# A nanobody against RecF

The starting design is a nanobody (VHH) with no settled position on its target, the DNA replication and repair protein RecF from Pseudoalteromonas atlantica. All structures here are predicted, and every judgement of binding is computed from them rather than measured.

RecF sequence: MKLDSVQIRNLRNLQHVTFKPSHGVNFILGINGSGKSSILEAIHYLGFGRSFRTSKHKNVIQNEQESFTVFCECLEDSTTQRLGLSRSINDTVSVSINGIKGNKVSDLVSLLPVQIFTPQSSDILLGAPKLRRKYIDWCLFHVEHSFLTCSNAYSRLLKHNNALCRKQQVGYANPQRVYWTDLLAQYGSELTEFRNAMMTRLIPLITSNLAQFLPEFCVEISYYRGWEKGLELNEALTKSADRDYKNGYISVGPHKADVRFKISGKPAQEVLSRGQLRMLVAALQLATTQCLMSYTQKTCIFLLDDVGAELDAAKREVFIDRLLESNTQLFVTAIEEHQLEFIDKYQNKKMFHVEHGQVREES

Starting nanobody: EVQLVESGGGLVQPGRSLTLSCAASGFTFSEYDYSWYRQAPGKQRELVAVIYGGSTLYADSVKGRFTISRDNAKNSIYLQMNSLRPEDTALYYCAAETTVWFSGTEDTDYWGQGTQVTVSS

Here is the predicted structure of the unmutated complex.
């Protein structure tokens, strides 16, 4: 689904902004503090239900306003869709799909696949395994119909089983704990099957992309499922039970999974420079975009924040070209026009200038 | 009410040590992974350290100098900062991260207000 129009109200310095993006590539120019990243934040909010810049929704709402709102019109199979999200100071979220309110954030997010590349995107490699699990799970959410139901069930069961571990730690045994642990194992095994299948799809794509972005390295990619090889999950949960009760949490399962990147047996983050890590991240995100297109025929909306600071000119152009080949609608921010000298080759493009929270299309 | 409250920040000389604390309440402490982040003036928030299960991860800039730890009995997370440098000057945030995906309004990551660390001679 590609954006035909975007309307933003009361989001940071963007009081009322309307613009009509190209279905190809959209270049957004402005100095720091002009509002260019806030435009990306608005689009990101439609695709994730949250900001990439802050966890605190109040920081996203314009000063002295009660809420912010993002609306868009999208094209899907020759049909126009109208999508909206509003979030208030009291953290009330309102989602509108074709004029119908009361939808879940997940209903909106499922319609609009969004990815973002920022200065912080290297956290996928440097950060907690949760970020690498989110990387896989983003692709599963958009590709596998049953994934969200399974993942939510596992998460709820995990919270419940953790609570049972804490109660037993302080002497309150639940007579049904085996029942709850067996359910956890059932959904955990199913979640792991989804993730194994997705990694089988992603690894060849990542490897192919790395041949172009980091040809000097052979990156070994592996998936740790979150428990000992050779055991079913219910066996692993039984084996860890005494430790889990003592510690007050479930210590094995897909919530402990990770994706590991190694070069010559060492973690890739110990070998690669900062710039090379950004290339590995670019290869990862291109792979999920390619996977989405291959399995669903859905277009991805891809946001490149501060492209001039994150990628050298040659790599920037290659990354944009590869994203556009995957039928991606692209939004690229930059400070200075010379950082985009390669843009004349793109036919389906628009340029926007952002000053003081106002957006102007260059003709 | 969910709260993460950081403390232990202050003004220190280069080469000295500080211990940051983060007290958690209003949620099940052991269900979460915990991180320390920092934000220097005019810069983006960056990850400093993570503790998850029995494992830890550190940003390269602090590896060997900083140690993250947790105490489940006190519902607290700590950051031991040794050999402090002027470039470590920042507002330091504690974060609790959930495993729930695309929950929107039901499950959110929790953040503290931050504690200031200033390293100057």
């Amino acid at each position: 689904m590609k954006l035909d129009s975007v309307q933003i109200r009361n989001l940071r310095n963007l009081q009322h902004v309307t613009f009509k993006p190209s279905h190809g590539v959209n270049f957004i120019l402005g100095i720091n503090g002009s509002g260019k990243s806030s435009i990306l934040e608005a689009i990101h909010y439609l695709g994730f239900g949250r900001s990439f810049r802050t966890s605190k929704h109040k920081n996203v709402i314009q000063n002295e306003q009660e809420s912010f709102t993002v609306f868009c019109e999208c094209l899907e199979d020759s049909t126009t869709q109208r999508l909206g999200l509003s979030r208030s100071i009291n953290d009330t979220v309102s989602v509108s799909i074709n004029g119908i309110k009361g939808n879940k954030v997940s209903d909106l997010v499922s319609l609009l696949p969004v990815q973002i590349f920022t200065p912080q995107s290297s956290d996928i490699l440097l950060g907690a395994p949760k970020l690498r699990r989110k990387y896989i799970d983003w692709c599963l959410f958009h590709v596998e119909h049953s994934f969200l139901t399974c993942s939510n069930a596992y998460s709820r069961l995990l919270k419940h089983n953790n609570a049972l571990c804490r109660k037993q730690q302080v002497g309150y045994a639940n007579p049904q704990r085996v029942y709850w642990t067996d359910l956890l194992a059932q959904y955990g095994s199913e979640l792991t099957e989804f993730r194994n299948a997705m990694m089988t799809r992603l690894i060849p794509l990542i490897t192919s992309n790395l041949a172009q972005f980091l040809p000097e390295f052979c990156v070994e990619i592996s998936y740790y499922r979150g428990w000992e090889k050779g055991l079913e999950l219910n066996e692993a949960l039984t084996k860890s039970a005494d430790r889990d009760y003592k510690n007050g949490y479930i210590s094995v399962g897909p919530h402990k999974a990770d994706v590991r990147f190694k070069i010559s047996g060492k973690p890739a983050q110990e070998v690669l420079s900062r710039g090379q890590l950004r290339m590995l991240v670019a290869a990862l995100q291109l792979a999920t975009t390619q996977c989405l297109m291959s399995y669903t025929q859905k277009t991805c909306i891809f946001l490149l924040d501060d492209v001039g600071a994150e990628l050298d000119a040659a790599k920037r152009e290659v990354f944009i070209d590869r994203l556009l080949e995957s039928n991606t609608q692209l939004f690229v921010t930059a400070i200075e026009e010379h950082q985009l000298e390669f843009i004349d080759k793109y036919q389906n493009k628009k340029m926007f200038h952002v000053e003081h929270g106002q957006v102007r299309e260059e003709s | 009410e969910v709260q993460l409250v950081e403390s232990g920040g202050g003004l220190v000389q280069p080469g000295r040590s500080l211990t940051l604390s983060c007290a958690a309440s209003g949620f099940t402490f052991s269900e979460y992974d915990y991180s320390w982040y920092r934000q220097a003036p005019g810069k983006q928030r960056e990850l400093v350290a993570v503790i998850y299960g029995g494992s830890t991860l550190y940003a390269d800039s602090v590896k060997g100098r900083f140690t993250i730890s947790r105490d489940n009995a006190k519902n607290s997370i700590y950051l031991q900062m040794n050999s402090l440098r002027p470039e470590d000057t920042a507002l330091y945030y504690c974060a609790a991260e959930t495993t729930v995906w695309f929950s929107g309004t039901e499950d959110t990551d929790y953040w503290g207000q931050g504690t200031q660390v200033t390293v100057s001679s």

Numbering runs sequentially along each chain and follows no antibody scheme. Residues belong to the nanobody unless attributed to RecF. Each candidate is built on, and compared with, the working design, meaning the best one so far.

## The start of CDR3 and its CDR2 neighbours

The first candidate changes T to D at position 98, T to F at position 99 and D to Y at position 109, all in CDR3. Without a reliable pose, the original residues have no partners to name. The candidate ranks just as poorly as the start, which remains the working design. Moving an acidic group and adding aromatic rings leaves the placement uncertain.

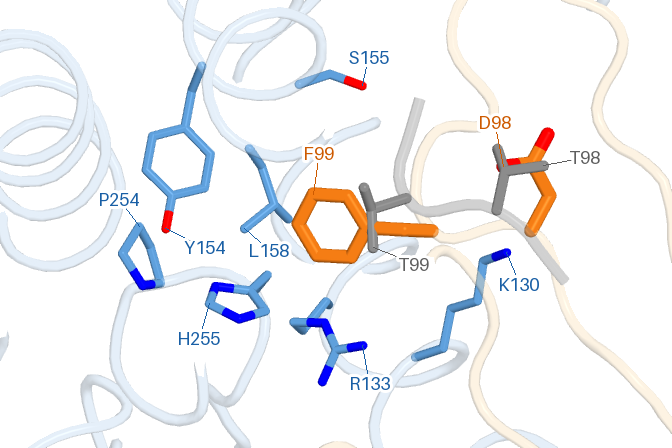
T to F at position 99 and T to D at position 98, with old side chains in gray, new ones in orange and RecF residues, including K130, Y154 and S155, in blue. In every panel, a dashed line is a polar contact in that particular model; the text follows the consensus of the predictions, so the two can differ.

The next candidate combines L to N at position 57 in CDR2 with T to D at position 98 and V to Y at position 100, again with no known contacts to lose. It is neither a better nor a poorer predicted binder, and is set aside. Its pose is too uncertain to interpret.

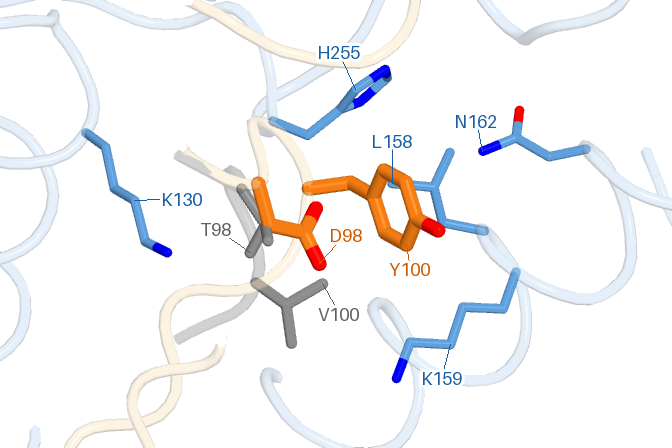
V to Y at position 100 and T to D at position 98, with the old binder overlaid on the new pose near RecF L158, K159 and N162.

Another candidate takes the unplaced starting design and changes V to L at position 50 in CDR2 and T to Y at position 99. It ranks no better, so neither mutation is kept. Both side chains are larger, but no dependable interface forms.

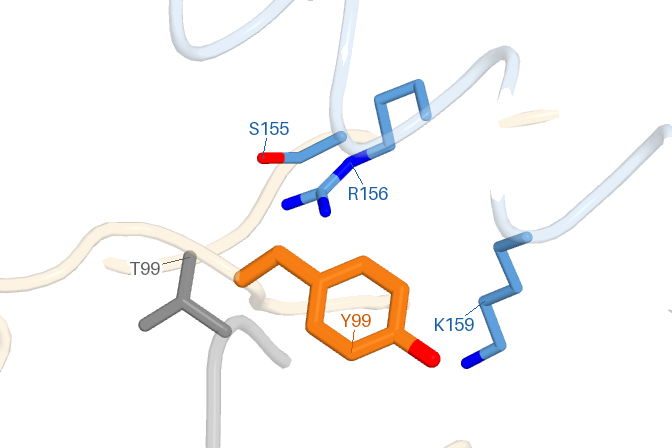
T to Y at position 99, with the old binder overlaid on the new pose beside RecF S155, R156 and K159.

The following mutations are V to M at position 50, T to V at position 99 and V to N at position 100, all at residues with no defined partners. Together they are predicted to be advantageous, and this becomes the working design. The nanobody now settles on the target, with M50 against RecF R156. V99 grazes RecF N152 and R156, while N100 lightly meets RecF R50, S151 and N152. Flexible methionine may suit the hydrocarbon stem of the arginine, although no single mutation can take the credit.

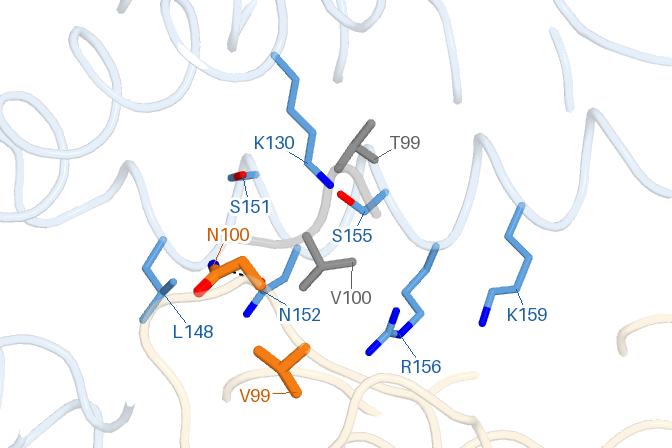
V to N at position 100 and T to V at position 99, shown with RecF S151, N152, S155 and R156.

## CDR1 and the surface around RecF R156

S to N at position 30 in CDR1 is paired with M to F at position 50. Beforehand, S30 only brushes RecF G102 and K104, and M50 rests on RecF R156. The result is a far better predicted binder, and both mutations carry forward.

N30 hydrogen bonds to the backbone of RecF G102, and F50 takes over the packing against RecF R156. That arginine gains a hydrogen bond from framework Y37, while losing its salt bridge to D33 and its hydrogen bonds to the backbone of E97 and T98. Asparagine reaches farther than serine, and an aromatic ring offers arginine a broad, flat face, so either mutation could explain the gain.

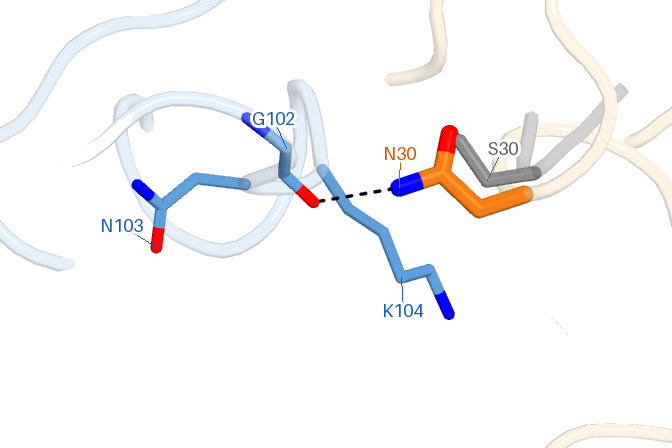
S to N at position 30, beside RecF G102, N103 and K104.

## CDR3 and CDR1 along the RecF surface

Within CDR3, one candidate changes V to I at position 99, N to D at position 100 and E to T at position 106. V99 and N100 make glancing contact with RecF N152 and S155, respectively. E106 hydrogen bonds to RecF H57 and forms a salt bridge with RecF R87, but also presses against the similarly charged RecF D91. This candidate ranks far worse and is dropped.

I99 has no consistent partner, D100 lies against RecF N152, and T106 stays against RecF D91. Elsewhere, T28 and E31 let go of RecF V93, while new contacts appear at RecF R156, L157 and Y179. The loosening of CDR1 may matter, but this candidate cannot separate the mutations.

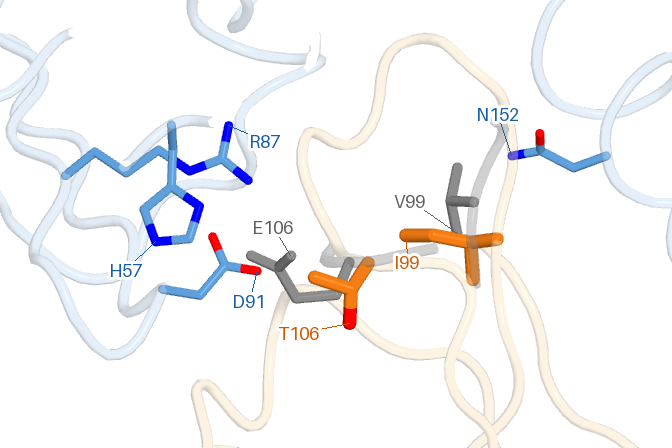
E to T at position 106 and V to I at position 99, with RecF H57, R87, D91 and N152.

E to F at position 31 is tested alone. The glutamate lies against RecF V93, K104 and V105 and hydrogen bonds to the backbone of the last. The mutation is predicted to be severely damaging, so E31 stays. No reliable pose remains. Phenylalanine cannot accept that hydrogen bond, and its ring may also be too bulky here.

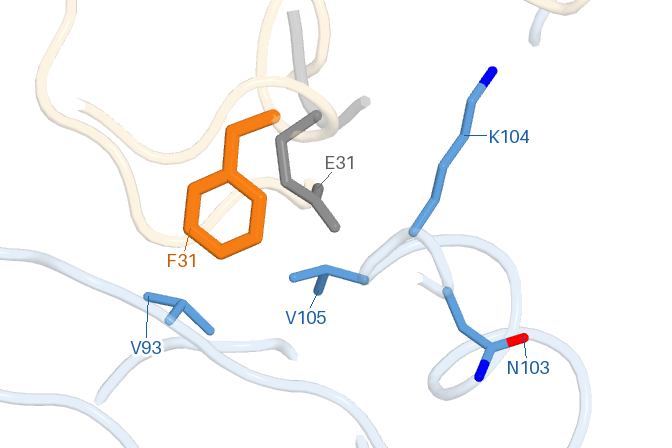
E to F at position 31, among RecF V93, N103, K104 and V105.

Next come S to T at position 103 and T to E at position 105. S103 skims RecF G49, R50 and V105, and T105 just reaches RecF R87. The pair makes a much poorer predicted binder and is not kept. The nanobody loses its defined placement, which such faint original contacts do not explain.

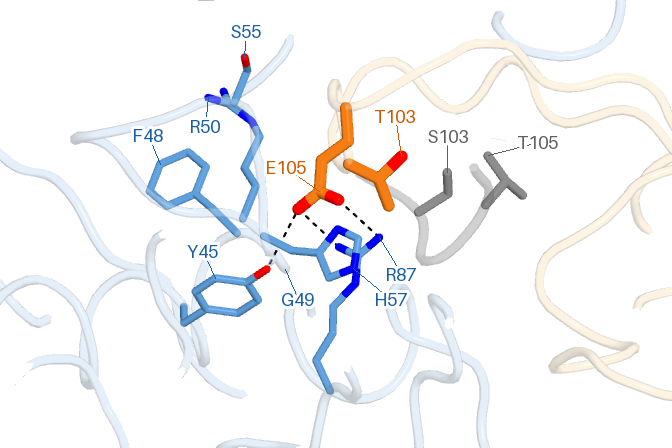
T to E at position 105 and S to T at position 103, with the old binder overlaid on the new pose near RecF G49, R50 and R87.

N to D at position 100 now appears by itself, replacing a side chain that only grazes RecF S155. It ranks far worse, and the working design is unchanged. The pose again becomes uncertain. Since the two side chains are nearly the same shape, the added charge or the lost hydrogen bond donor probably sits badly in this version of the loop.

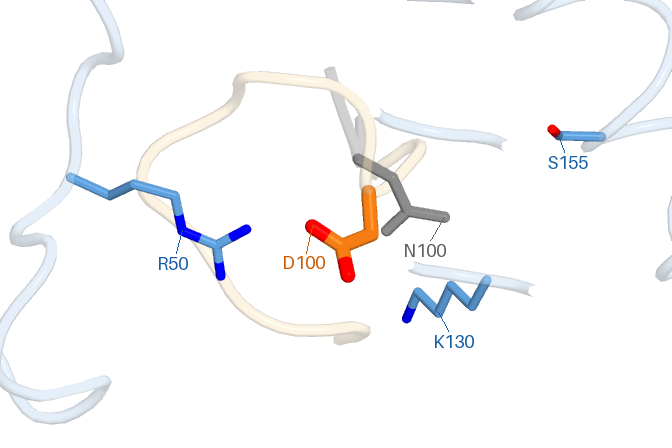
N to D at position 100, with RecF R50, K130 and S155.

E to T at position 106 is also tested alone, removing the glutamate that bonds to RecF H57 and R87 and crowds RecF D91. The mutation is predicted to be advantageous and joins the working design. T106 still touches RecF D91, and the backbone of S61 gains a hydrogen bond to RecF Q176. Relief from charge repulsion seems to outweigh the lost bonds. The earlier setback involving T106 therefore probably comes from the accompanying mutations.

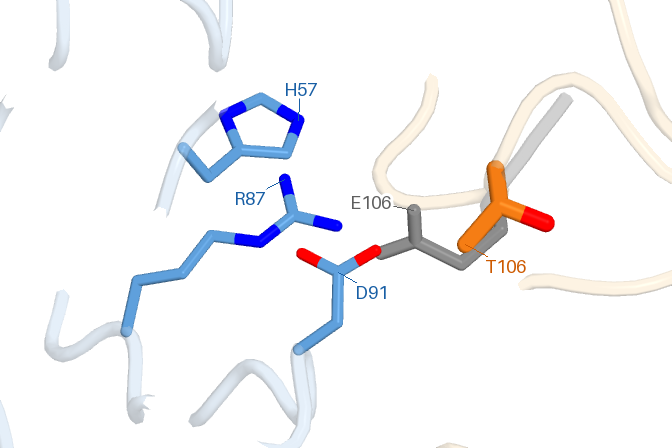
E to T at position 106, next to RecF H57, R87 and D91.

## The CDR3 tip and the edges of the interface

A broader candidate changes V to I at position 99, N to D at position 100, F to Y at position 102, T to E at position 105 and D to S at position 107. In the working design, V99 and N100 brush RecF N152, and F102 nestles among RecF F48, V109, W138 and F141. T105 grazes RecF R87, and D107 has no lasting contact. The combination ranks better and becomes the working design.

The pose shifts. I99 packs against RecF N152, D100 forms a salt bridge with RecF R50, and Y102 lies against RecF F48, R50 and K134. E105 and S107 only skim RecF K130 and K159, respectively. D33 now pairs with RecF K104, Y52 meets RecF N152, and W101 hydrogen bonds to the backbone of RecF F48, though T28 and E31 lose contacts. I99, D100 and E105 all occur in earlier, poorer candidates, so context appears decisive. For D100, the shift plausibly supplies the positive partner that its charge needs.

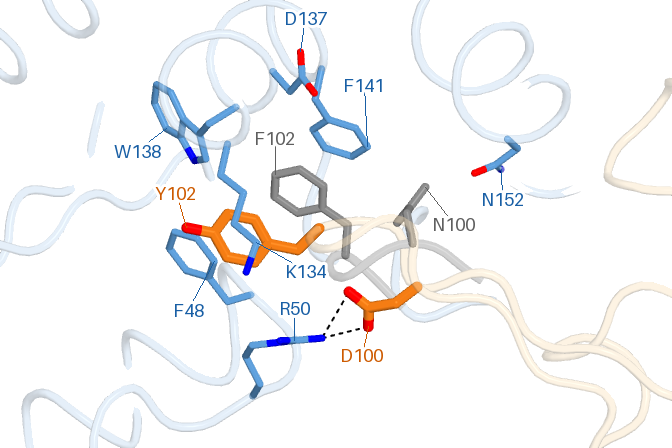
F to Y at position 102 and N to D at position 100, with RecF F48, R50, K134, W138 and N152.

The reversal Y to F at position 102 comes with T to D at position 108 and D to Q at position 109. Y102 touches RecF F48, R50 and K134, T108 hydrogen bonds to RecF K159, and D109 has no regular partner. The set is predicted to be tolerated, with no clear gain, and is not adopted. F102 keeps the tyrosine's neighbours and adds RecF W138, suggesting that the ring matters more than the hydroxyl. D108 loses contact, but Q109 brushes RecF K159 and E97 forms a salt bridge with it, perhaps compensating.

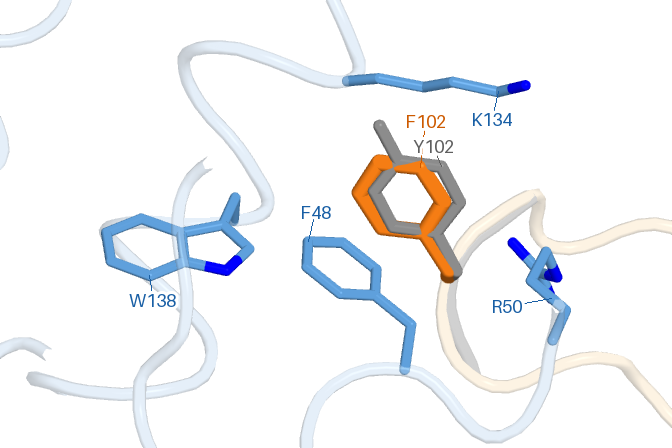
Y to F at position 102, among RecF F48, R50, K134 and W138.

Another candidate changes N to Y at position 30, Y to Q at position 58 and S to R at position 103. N30 bonds to the backbone of RecF G102, the backbone of Y58 bonds to RecF Y179, and S103 lightly touches RecF R50, K130 and K134. This is a poorer predicted binder and is set aside.

Y30 and Q58 preserve those hydrogen bonds, and Y30 also reaches RecF N103. R103 packs against RecF K130 and K134 but brings positive charge close to RecF R50 and K134. Repulsion is a plausible cause, though it is not isolated, and Y37 also loses its bond to RecF R156.

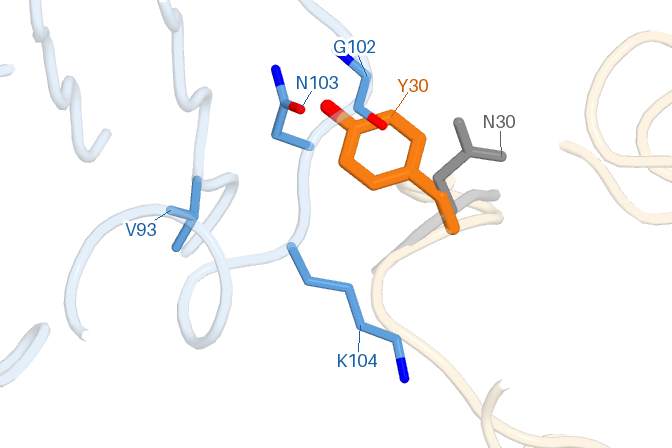
N to Y at position 30, near RecF V93, G102, N103 and K104.

T to M at position 108 replaces the threonine that hydrogen bonds to RecF K159. The candidate ranks about the same, so T108 stays. M108 merely skims RecF R156 and K159, while E31 trades RecF V93 for contacts with RecF K104 and V105. The threonine's bond appears either dispensable or offset by that adjustment.

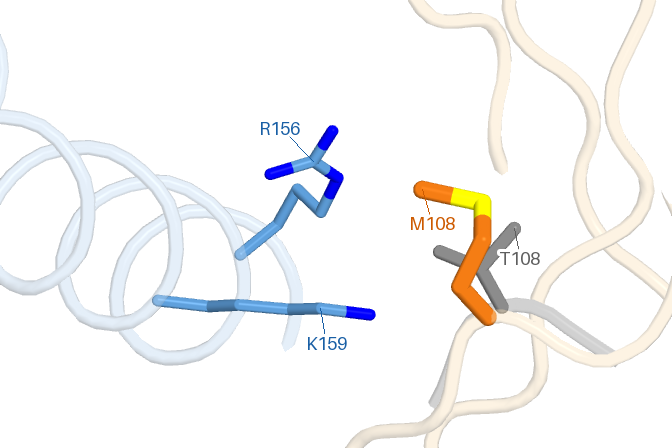
T to M at position 108, beside RecF R156 and K159.

## The whole interface

The best design overall is the one with the shifted pose, a far better predicted binder than the start. It differs from the starting sequence by N30, F50, I99, D100, Y102, E105, T106 and S107.

Final nanobody: EVQLVESGGGLVQPGRSLTLSCAASGFTFNEYDYSWYRQAPGKQRELVAFIYGGSTLYADSVKGRFTISRDNAKNSIYLQMNSLRPEDTALYYCAAETIDWYSGETSTDYWGQGTQVTVSS

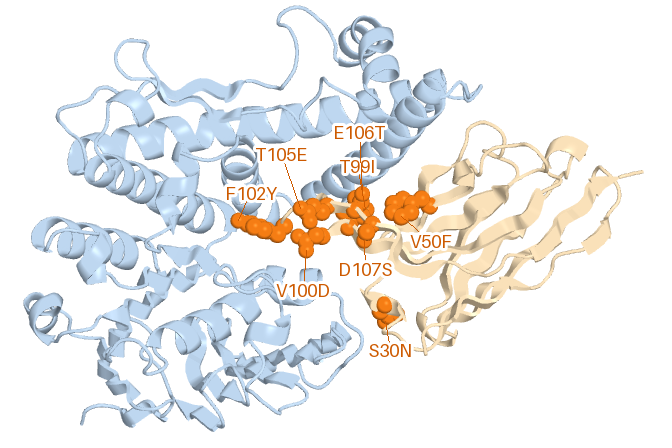
The final complex, with RecF in pale blue, the nanobody in pale orange and side chains that differ from the start as orange spheres.

## What RecF wants from a binder

The predictions favor surrounding RecF R156 with an aromatic ring at position 50, a hydrogen bond from Y37 and a salt bridge from E97. Y52 and I99 pack nearby at RecF N152, while L47, L57 and A59 offer nonpolar surface around RecF L157, W180 and Y187. In CDR1, they favor polar side chains: N30 for the backbone of RecF G102, D33 for RecF K104, and glutamate over phenylalanine at position 31.

At the CDR3 tip, the models place W101 and an aromatic residue at position 102 against RecF F48. Aspartate at position 100 is favored only alongside the other loop mutations, where it reaches RecF R50, and position 108 appears permissive. The predictions argue against placing like charges together, most clearly an acid at position 106 when it lies beside RecF D91, and more tentatively arginine at position 103 near RecF R50 and K134.